Client: How does an antibody grip a surface where exposed aromatic rings sit among charges of both signs? That is the problem at this site on a response regulator transcription factor from Actinomycetota.

The target, possibly a single domain, is: MATARDDQVEVIRLGRLEVRPREFVAAVDGRALQRTVREFQLLTALARRRDRIVTRQELYTAVWQRPFRSHERSVDVYVKRLRRKLKEALPGSELIHTHYGFGYRLSPSVSQLFHTAATDR

The starting Fv is: VH: QVQLVQSGAEVKKPGSSVKVSCKASGGGFPSALVSWVRQAPGQGLEWMGGIVPKYGISNYAQKFQGRVTITADESSAYMELSSLRSEDTAVYYCATNNEFGDDIKENYWGQGTLVTVSS VL: DIQMTQSPSTLSASVGDRVTITCRASQNVFDEVAWYQQKPGKAPNLLIYKTSKLLTGVPSRFSGSGSGTEFTLTISSLQPDDLATYYCQQLYDKLTFGQGTKVEVK

Computed backbone of the complex, before any changes:
Amino acid sequence: MATARDDQVEVIRLGRLEVRPREFVAAVDGRALQRTVREFQLLTALARRRDRIVTRQELYTAVWQRPFRSHERSVDVYVKRLRRKLKEALPGSELIHTHYGFGYRLSPSVSQLFHTAATDR
Amino acid sequence: QVQLVQSGAEVKKPGSSVKVSCKASGGGFPSALVSWVRQAPGQGLEWMGGIVPKYGISNYAQKFQGRVTITADESSAYMELSSLRSEDTAVYYCATNNEFGDDIKENYWGQGTLVTVSS
Amino acid sequence: DIQMTQSPSTLSASVGDRVTITCRASQNVFDEVAWYQQKPGKAPNLLIYKTSKLLTGVPSRFSGSGSGTEFTLTISSLQPDDLATYYCQQLYDKLTFGQGTKVEVK
Repeated sequence: MATARDDQVEVIRLGRLEVRPREFVAAVDGRALQRTVREFQLLTALARRRDRIVTRQELYTAVWQRPFRSHERSVDVYVKRLRRKLKEALPGSELIHTHYGFGYRLSPSVSQLFHTAATDR
Repeated sequence: QVQLVQSGAEVKKPGSSVKVSCKASGGGFPSALVSWVRQAPGQGLEWMGGIVPKYGISNYAQKFQGRVTITADESSAYMELSSLRSEDTAVYYCATNNEFGDDIKENYWGQGTLVTVSS
Repeated sequence: DIQMTQSPSTLSASVGDRVTITCRASQNVFDEVAWYQQKPGKAPNLLIYKTSKLLTGVPSRFSGSGSGTEFTLTISSLQPDDLATYYCQQLYDKLTFGQGTKVEVK
């Protein structure tokens, strides 16, 4: 059924970034983003929760599929790596935002991209 | 330059509530956390809670959970503290940052609002 | 909530001295620590965030270091303008302040 096939195709677009979780694809301007499997999983978790502040606990559970423990450092390490790779692919743009004391957000209030926010003078 | 202007000093009786306002001049709040921080006379800083106005998400220090409600719109934030006691006598500050990505560009504090709780 | 414990409570120093203030978190906060300065009768000012990042306009004599549960603020050569109370704050989960350290003239 055509509707069922359309429902199974997930495409998440945040400005020039495109994420297709079920197809294991992340691309900027059509060019594949260089990333590890874990980085892709984190990007996907953020993209599915776009424009929302996501706690470290929620991100950890979504990516590692087990309860968050206080000694876990993995979310912050991977956020740092992913942020660096996104900055390389989109110089002057910020896609991952930190809300200190709360969590992380992947945002198309990157609607800033149509303002070229990075060159905002 | 953002300026945070708070409502004036208040004198309250125990058991009552107070609502302190914080208005951002110069076009509204940055898209960052607005915190409420109090300081009792001669004491240190105490974070009460905060809100990210654009996303409407708030969080509170455990000590104030159930007594404090923090709300905001684009240009104003509000902190309401209920069931006031004498130990709630303090200067109440609002604070916010201009943030982008993981960088803090500027830090802003209101002038403080003295709330005195006495019979 | 995560507790932040500062030491010392009060510190006496001379102009030109190297000043070190420490802060201990009750659990791992990674590098998510900020430092504030407050002068009497004034609101606090942010100096440092994310352990070691200086806010624009903060003099380079201020520096921060640490990770995990142990953090320090250092003033390399104390100036008269630096006589104030200093607070650490964890930024990891909520935004808990330390008790403060008052820096006084010796």

Consultant: It has to cover the rings while accommodating the charges around them. All structures and outcomes here are computed, not measured, with effects judged by comparing the scores of predicted interfaces. Numbering is sequential along each chain, and binder residues are marked VH or VL.

Client: The first candidate changes VH aspartate 103 to threonine and VL lysine 53 to threonine. Neither original residue has a lasting target contact. What happens?

Consultant: It comes out ahead in the prediction and becomes the working design. The threonines find no steady partners either, so contacts don't explain the gain, and neither mutation can take the credit alone.

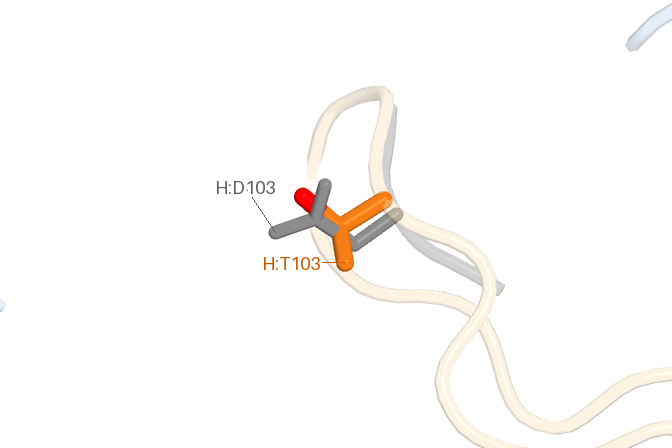
VH aspartate 103 to threonine, with the old side chain gray and the new orange; target residues, blue in close-ups, are too distant to appear here. Throughout, dashed lines are the polar contacts of just the one model drawn; the discussion ignores those that don't recur across predictions.

Client: What about VH glycine 50 to leucine with VL leucine 91 to proline? The glycine grazes target Phe102, while VL Leu91 rests against target Tyr100 and shares a backbone hydrogen bond with target Gly101.

Consultant: That candidate is far inferior by the score and is dropped. No reliable binding arrangement emerges. Proline may distort the bonded backbone, or leucine may crowd the space around the former glycine.

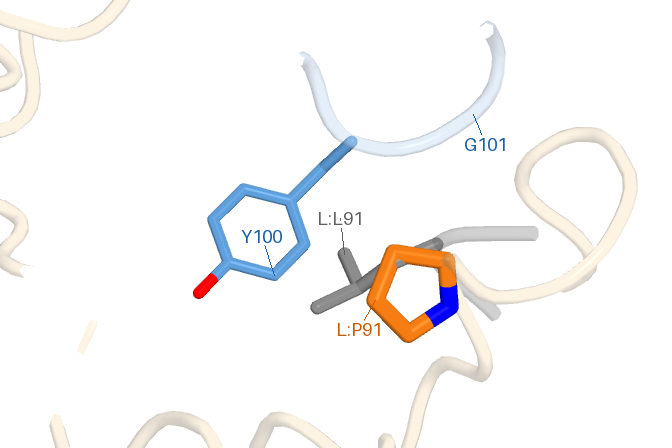
VL leucine 91 to proline, beside target Tyr100 and Gly101.

Client: Next come VH phenylalanine 100 to tyrosine and VL phenylalanine 30 to aspartate. The first ring touches target Glu94, the second target Glu72 and Arg73.

Consultant: Superior by the score, this becomes the working design. VH Tyr100 lies against target Glu94 and His97, hydrogen bonding to the target's Glu94 backbone and Ser109. VL Asp30 forms salt bridges with target Arg73 and Lys80, and VL Tyr92 gains a hydrogen bond to target Asp76. A carboxylate plausibly suits that basic patch better than a ring does, though either mutation could drive the gain.

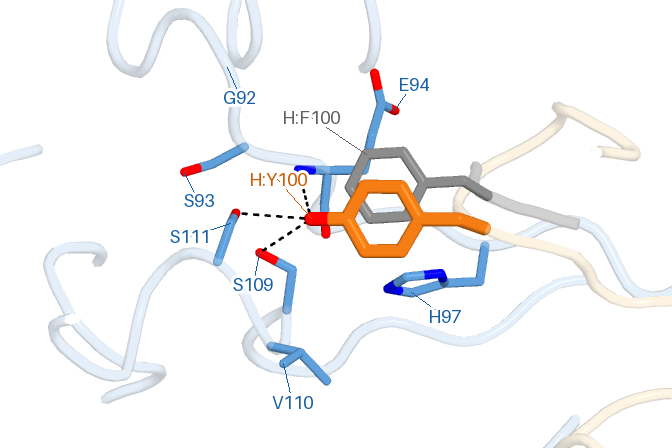
VH phenylalanine 100 to tyrosine, near target Glu94, His97 and Ser109.

Client: With those bonds in place, suppose we change VH tyrosine 100 to glutamine and VL aspartate 30 to phenylalanine?

Consultant: The pair comes out behind, so tyrosine and aspartate stay. The glutamine touches only target Glu94, and the phenylalanine meets target Glu72. Losing the salt bridges, the tyrosine's contacts or both probably accounts for it.

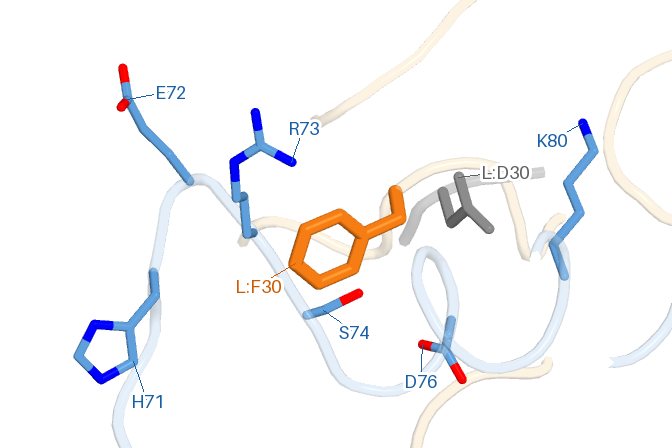
VL aspartate 30 to phenylalanine, near target Glu72, Arg73 and Lys80.

Client: VL Lys50 leans on target Tyr100. How does lysine 50 to methionine fare?

Consultant: It is inferior by the score, and lysine stays. Methionine still meets the ring, but VL Tyr92 loses its hydrogen bond to target Asp76. Packing alone seems insufficient here; the charge may help position neighboring loops.

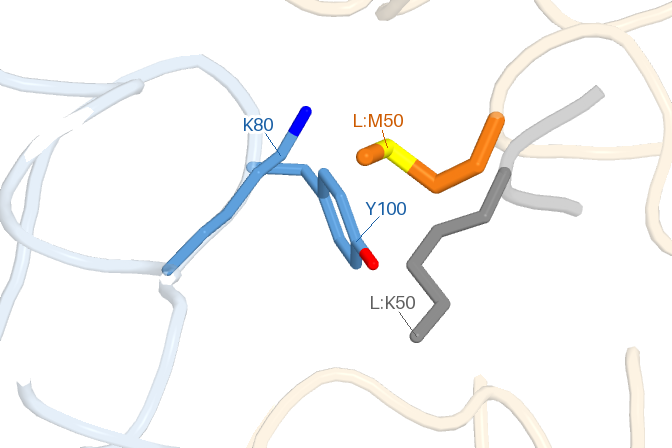
VL lysine 50 to methionine, with target Lys80 and Tyr100.

Client: Consider VH isoleucine 104 to aspartate with VL tyrosine 92 to phenylalanine. The isoleucine contacts target Tyr100. The VL tyrosine lies against target Arg56, bonds to it through its backbone, and hydrogen bonds to target Asp76.

Consultant: This falls far behind in the prediction and is discarded, with no dependable placement on the target. Putting a charge into a hydrophobic contact could be costly, as could deleting the hydroxyl, but their effects can't be separated.

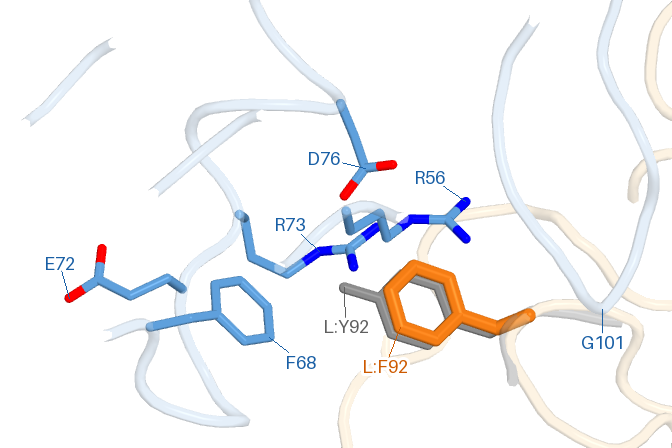
VL tyrosine 92 to phenylalanine, overlaid on the earlier design's pose near target Arg56, Glu72 and Asp76.

Client: And VH glycine 101 to tyrosine? The glycine's backbone hydrogen bonds to target His97 and to the backbone of target Thr98.

Consultant: By the score it is inferior, so glycine remains. Tyrosine reaches target Arg83, Glu94 and Ile96, hydrogen bonding to the arginine. The bond to target Thr98 survives, but that to His97 goes. Fitting the ring probably disturbs the backbone more than the added contacts repay.

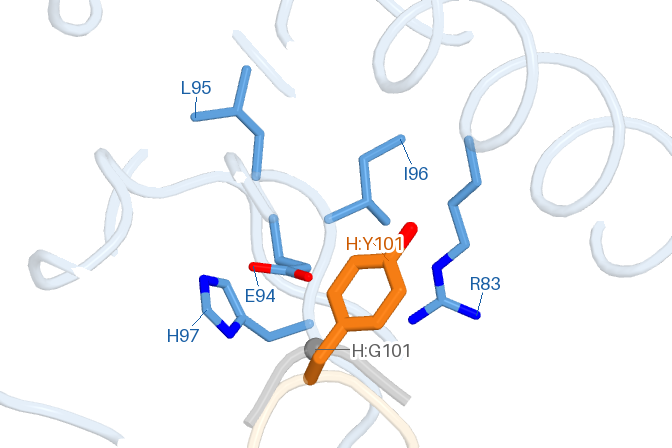
VH glycine 101 to tyrosine, among target Arg83, Glu94, Ile96 and His97.

Client: Another candidate pairs VH tyrosine 55 to phenylalanine with VH glutamate 99 to phenylalanine. The tyrosine touches target Ile53, His99 and Arg105, hydrogen bonding to the arginine. The glutamate only brushes target Thr98 and Tyr100.

Consultant: It comes out behind and isn't kept. VH Phe55 still touches target Ile53 and Arg105, without the hydrogen bond, while VH Phe99 meets target His99. The missing hydroxyl is a plausible cause, though removing the glutamate may also matter.

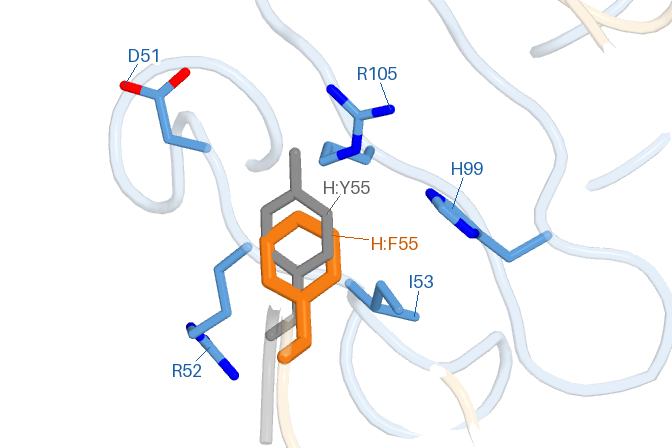
VH tyrosine 55 to phenylalanine, beside target Ile53, His99 and Arg105.

Client: What of VL glutamate 32 to phenylalanine? The glutamate makes a salt bridge with target Arg56, sits near target Asp76 and touches target Tyr100.

Consultant: The prediction puts it ahead, making it the working design. Phenylalanine keeps the contact with target Tyr100, and VL Tyr92 now settles against target Asp76. Relieving repulsion between the two acids, while offering a ring to a ring, apparently outweighs the lost salt bridge.

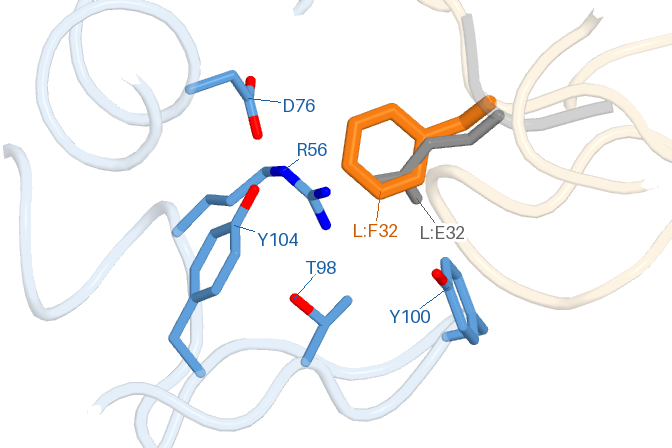
VL glutamate 32 to phenylalanine, with target Arg56, Asp76 and Tyr100.

Client: Take VH tyrosine 100 to asparagine with VH aspartate 102 to glutamate. The tyrosine now simply rests on target Glu94 and His97. The aspartate forms a salt bridge with target Arg83, lies near the like-charged target Glu94, and bonds through its backbone to target Tyr100.

Consultant: The score is about level, so the working design stands. Asparagine touches only target Glu94, while glutamate preserves the salt bridge and backbone bond. In this setting, either acid seems to serve.

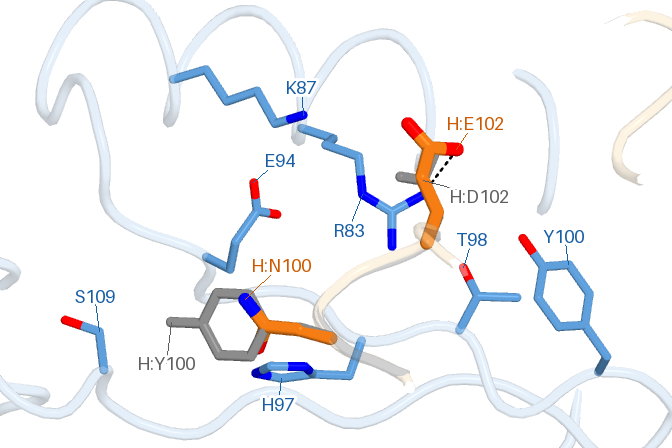
VH aspartate 102 to glutamate and VH tyrosine 100 to asparagine, near target Arg83, Glu94, His97 and Tyr100.

Client: VL Leu95 sits against target Tyr100 and Gly101. What does leucine 95 to phenylalanine do?

Consultant: It roughly ties in the prediction and isn't adopted. The ring touches the same residues, suggesting that extra bulk adds little.

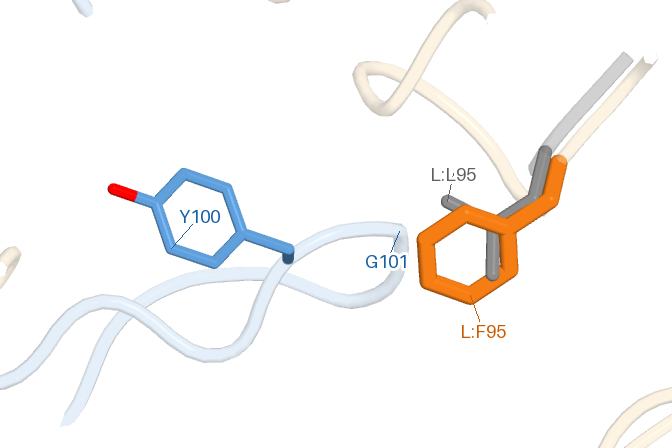
VL leucine 95 to phenylalanine, beside target Tyr100 and Gly101.

Client: And VH tyrosine 100 to asparagine alone, where the ring meets target Glu94 and His97?

Consultant: The score hardly moves, and tyrosine stays. Asparagine keeps only the target Glu94 contact, and VH Asp102 no longer sits close to that acid. The ring appears dispensable here, or reduced repulsion offsets its loss.

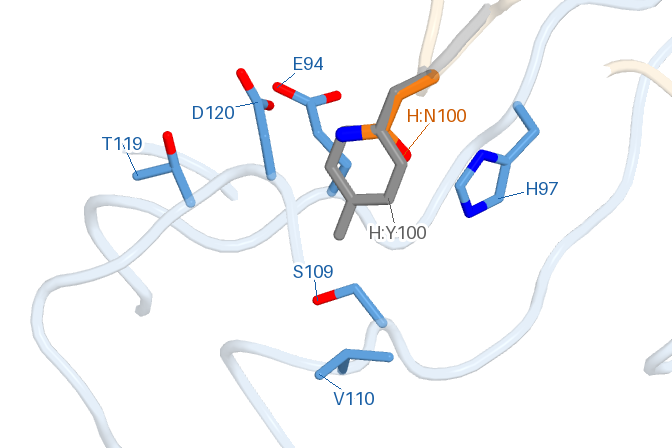
VH tyrosine 100 to asparagine, near target Glu94, His97 and Ser109.

Client: Suppose VH aspartate 102 to glutamate comes with VH lysine 105 to glycine. The aspartate pairs with target Arg83, and the lysine has no steady target partner.

Consultant: That is far inferior by the score and is set aside. The glutamate scarcely reaches target Arg83 and Tyr100, VH Tyr100 loses its packing, and VH Gly101 loses its bond to target His97. Since glutamate is tolerated in the earlier pairing, suspicion falls on the new glycine, which may loosen the CDR-H3 loop.

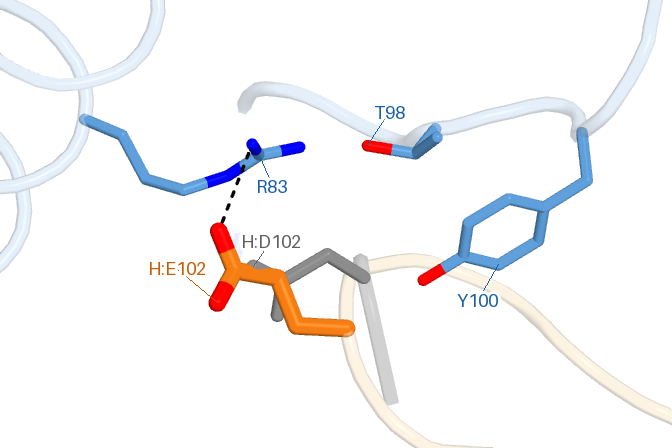
VH aspartate 102 to glutamate, with target Arg83, Thr98 and Tyr100.

Client: What if VH aspartate 102 to glutamate accompanies VH isoleucine 104 to glycine? Those positions touch target Arg83 and Tyr100.

Consultant: The candidate comes out behind and isn't carried forward. The binder shifts, and neither new residue holds a target contact. Removing the isoleucine may take a support from under the loop.

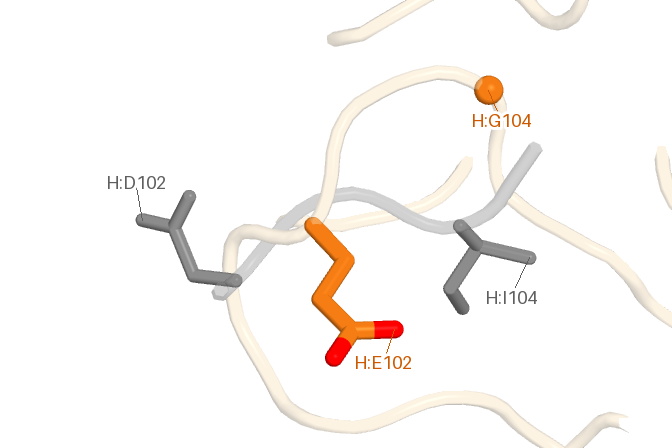
VH aspartate 102 to glutamate and VH isoleucine 104 to glycine, with the old binder overlaid on the new pose and no target residue near enough to draw.

Client: How does VH isoleucine 104 to glycine do by itself, at that contact with target Tyr100?

Consultant: It too is inferior by the score, so isoleucine stays. The contact vanishes and the binder again shifts. VH Asn97 now meets target Tyr100, while VH Tyr100 and Gly101 lose hold of target His97. This mutation alone is enough to move the binder, so the branched side chain probably helps seat the loop.

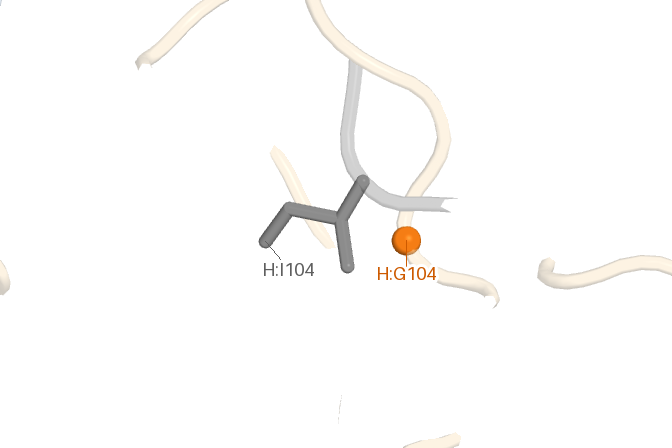
VH isoleucine 104 to glycine, with the old binder overlaid on the new pose and no target residue within drawing range.

Client: Next are VH valine 52 to alanine and VH serine 58 to threonine. The valine contacts target Ile53, and the serine skims target Phe102.

Consultant: They come out about even with the working design, which is retained. Alanine only grazes target Ile53, and threonine remains marginal at target Phe102. These positions seem to tolerate modest changes.

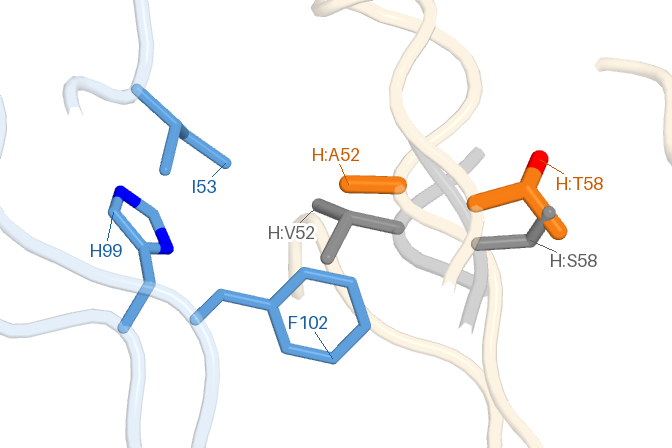
VH valine 52 to alanine and VH serine 58 to threonine, near target Ile53, His99 and Phe102.

Client: What about VH lysine 105 to glycine with VL leucine 95 to phenylalanine? The lysine lacks a lasting contact, while the leucine touches target Tyr100 and Gly101.

Consultant: The prediction places it far behind, and neither mutation is kept. Phenylalanine retains the leucine's partners and glycine has none, but the binder shifts and VH Tyr100 and Gly101 lose contacts. Because the VL mutation is neutral alone, glycine is again the likelier cause, perhaps through added flexibility.

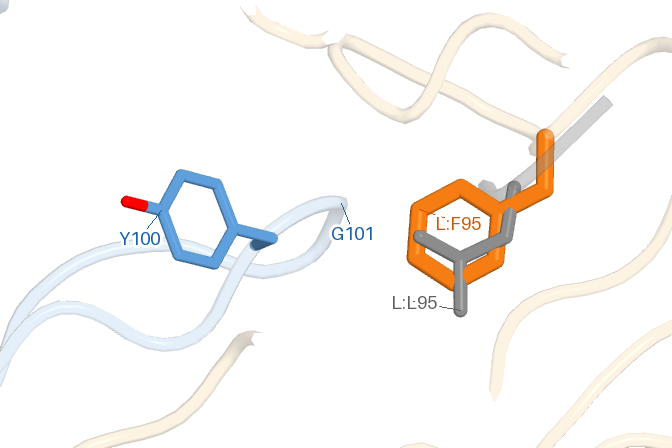
VL leucine 95 to phenylalanine, with target Tyr100 and Gly101.

Client: Which design is best overall?

Consultant: The one combining VH phenylalanine 100 to tyrosine and aspartate 103 to threonine with VL phenylalanine 30 to aspartate, glutamate 32 to phenylalanine and lysine 53 to threonine. It is far superior to the start by the score, with a confidently predicted interface.

Its sequence is: VH: QVQLVQSGAEVKKPGSSVKVSCKASGGGFPSALVSWVRQAPGQGLEWMGGIVPKYGISNYAQKFQGRVTITADESSAYMELSSLRSEDTAVYYCATNNEYGDTIKENYWGQGTLVTVSS VL: DIQMTQSPSTLSASVGDRVTITCRASQNVDDFVAWYQQKPGKAPNLLIYKTSTLLTGVPSRFSGSGSGTEFTLTISSLQPDDLATYYCQQLYDKLTFGQGTKVEVK

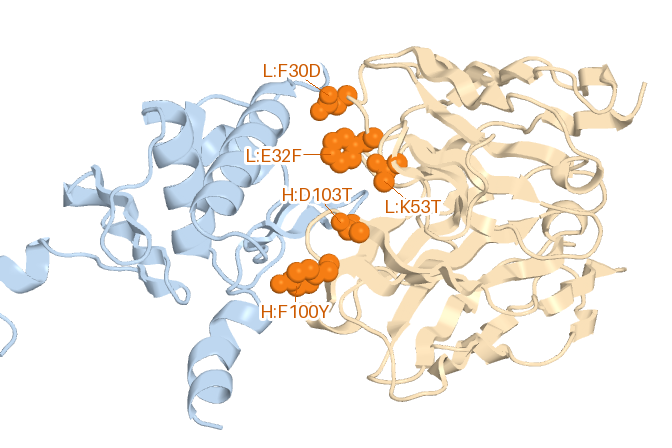
The final complex, with the target pale blue, the binder pale orange and side chains that differ from the start as orange spheres.

Client: So what does this target want from a binder?

Consultant: The predictions favor surrounding target Tyr100 with hydrophobic side chains at VH 104 and VL 32, 91 and 95, plus lysine at VL 50. VH Leu33, Ile57 and Asn59 cover target Phe102. Backbone bonds tie VH Gly101 to target His97 and Thr98, and VL Leu91 and Lys94 to target Gly101.

Around that core, they favor acids at VH 102 facing target Arg83 and at VL 30 facing target Lys80, with tyrosines at VH 55 and VL 92 bonding to target Arg105 and Asp76, although these preferences rest on paired mutations. VH 52 and 100 look more forgiving.

They disfavor an acid at VL 32 beside target Asp76, bulk at VH 101, and glycine at VH 104. Proline at VL 91 is suspect, as is glycine at VH 105, where a residue with no steady target contact may still hold the binding loop in shape.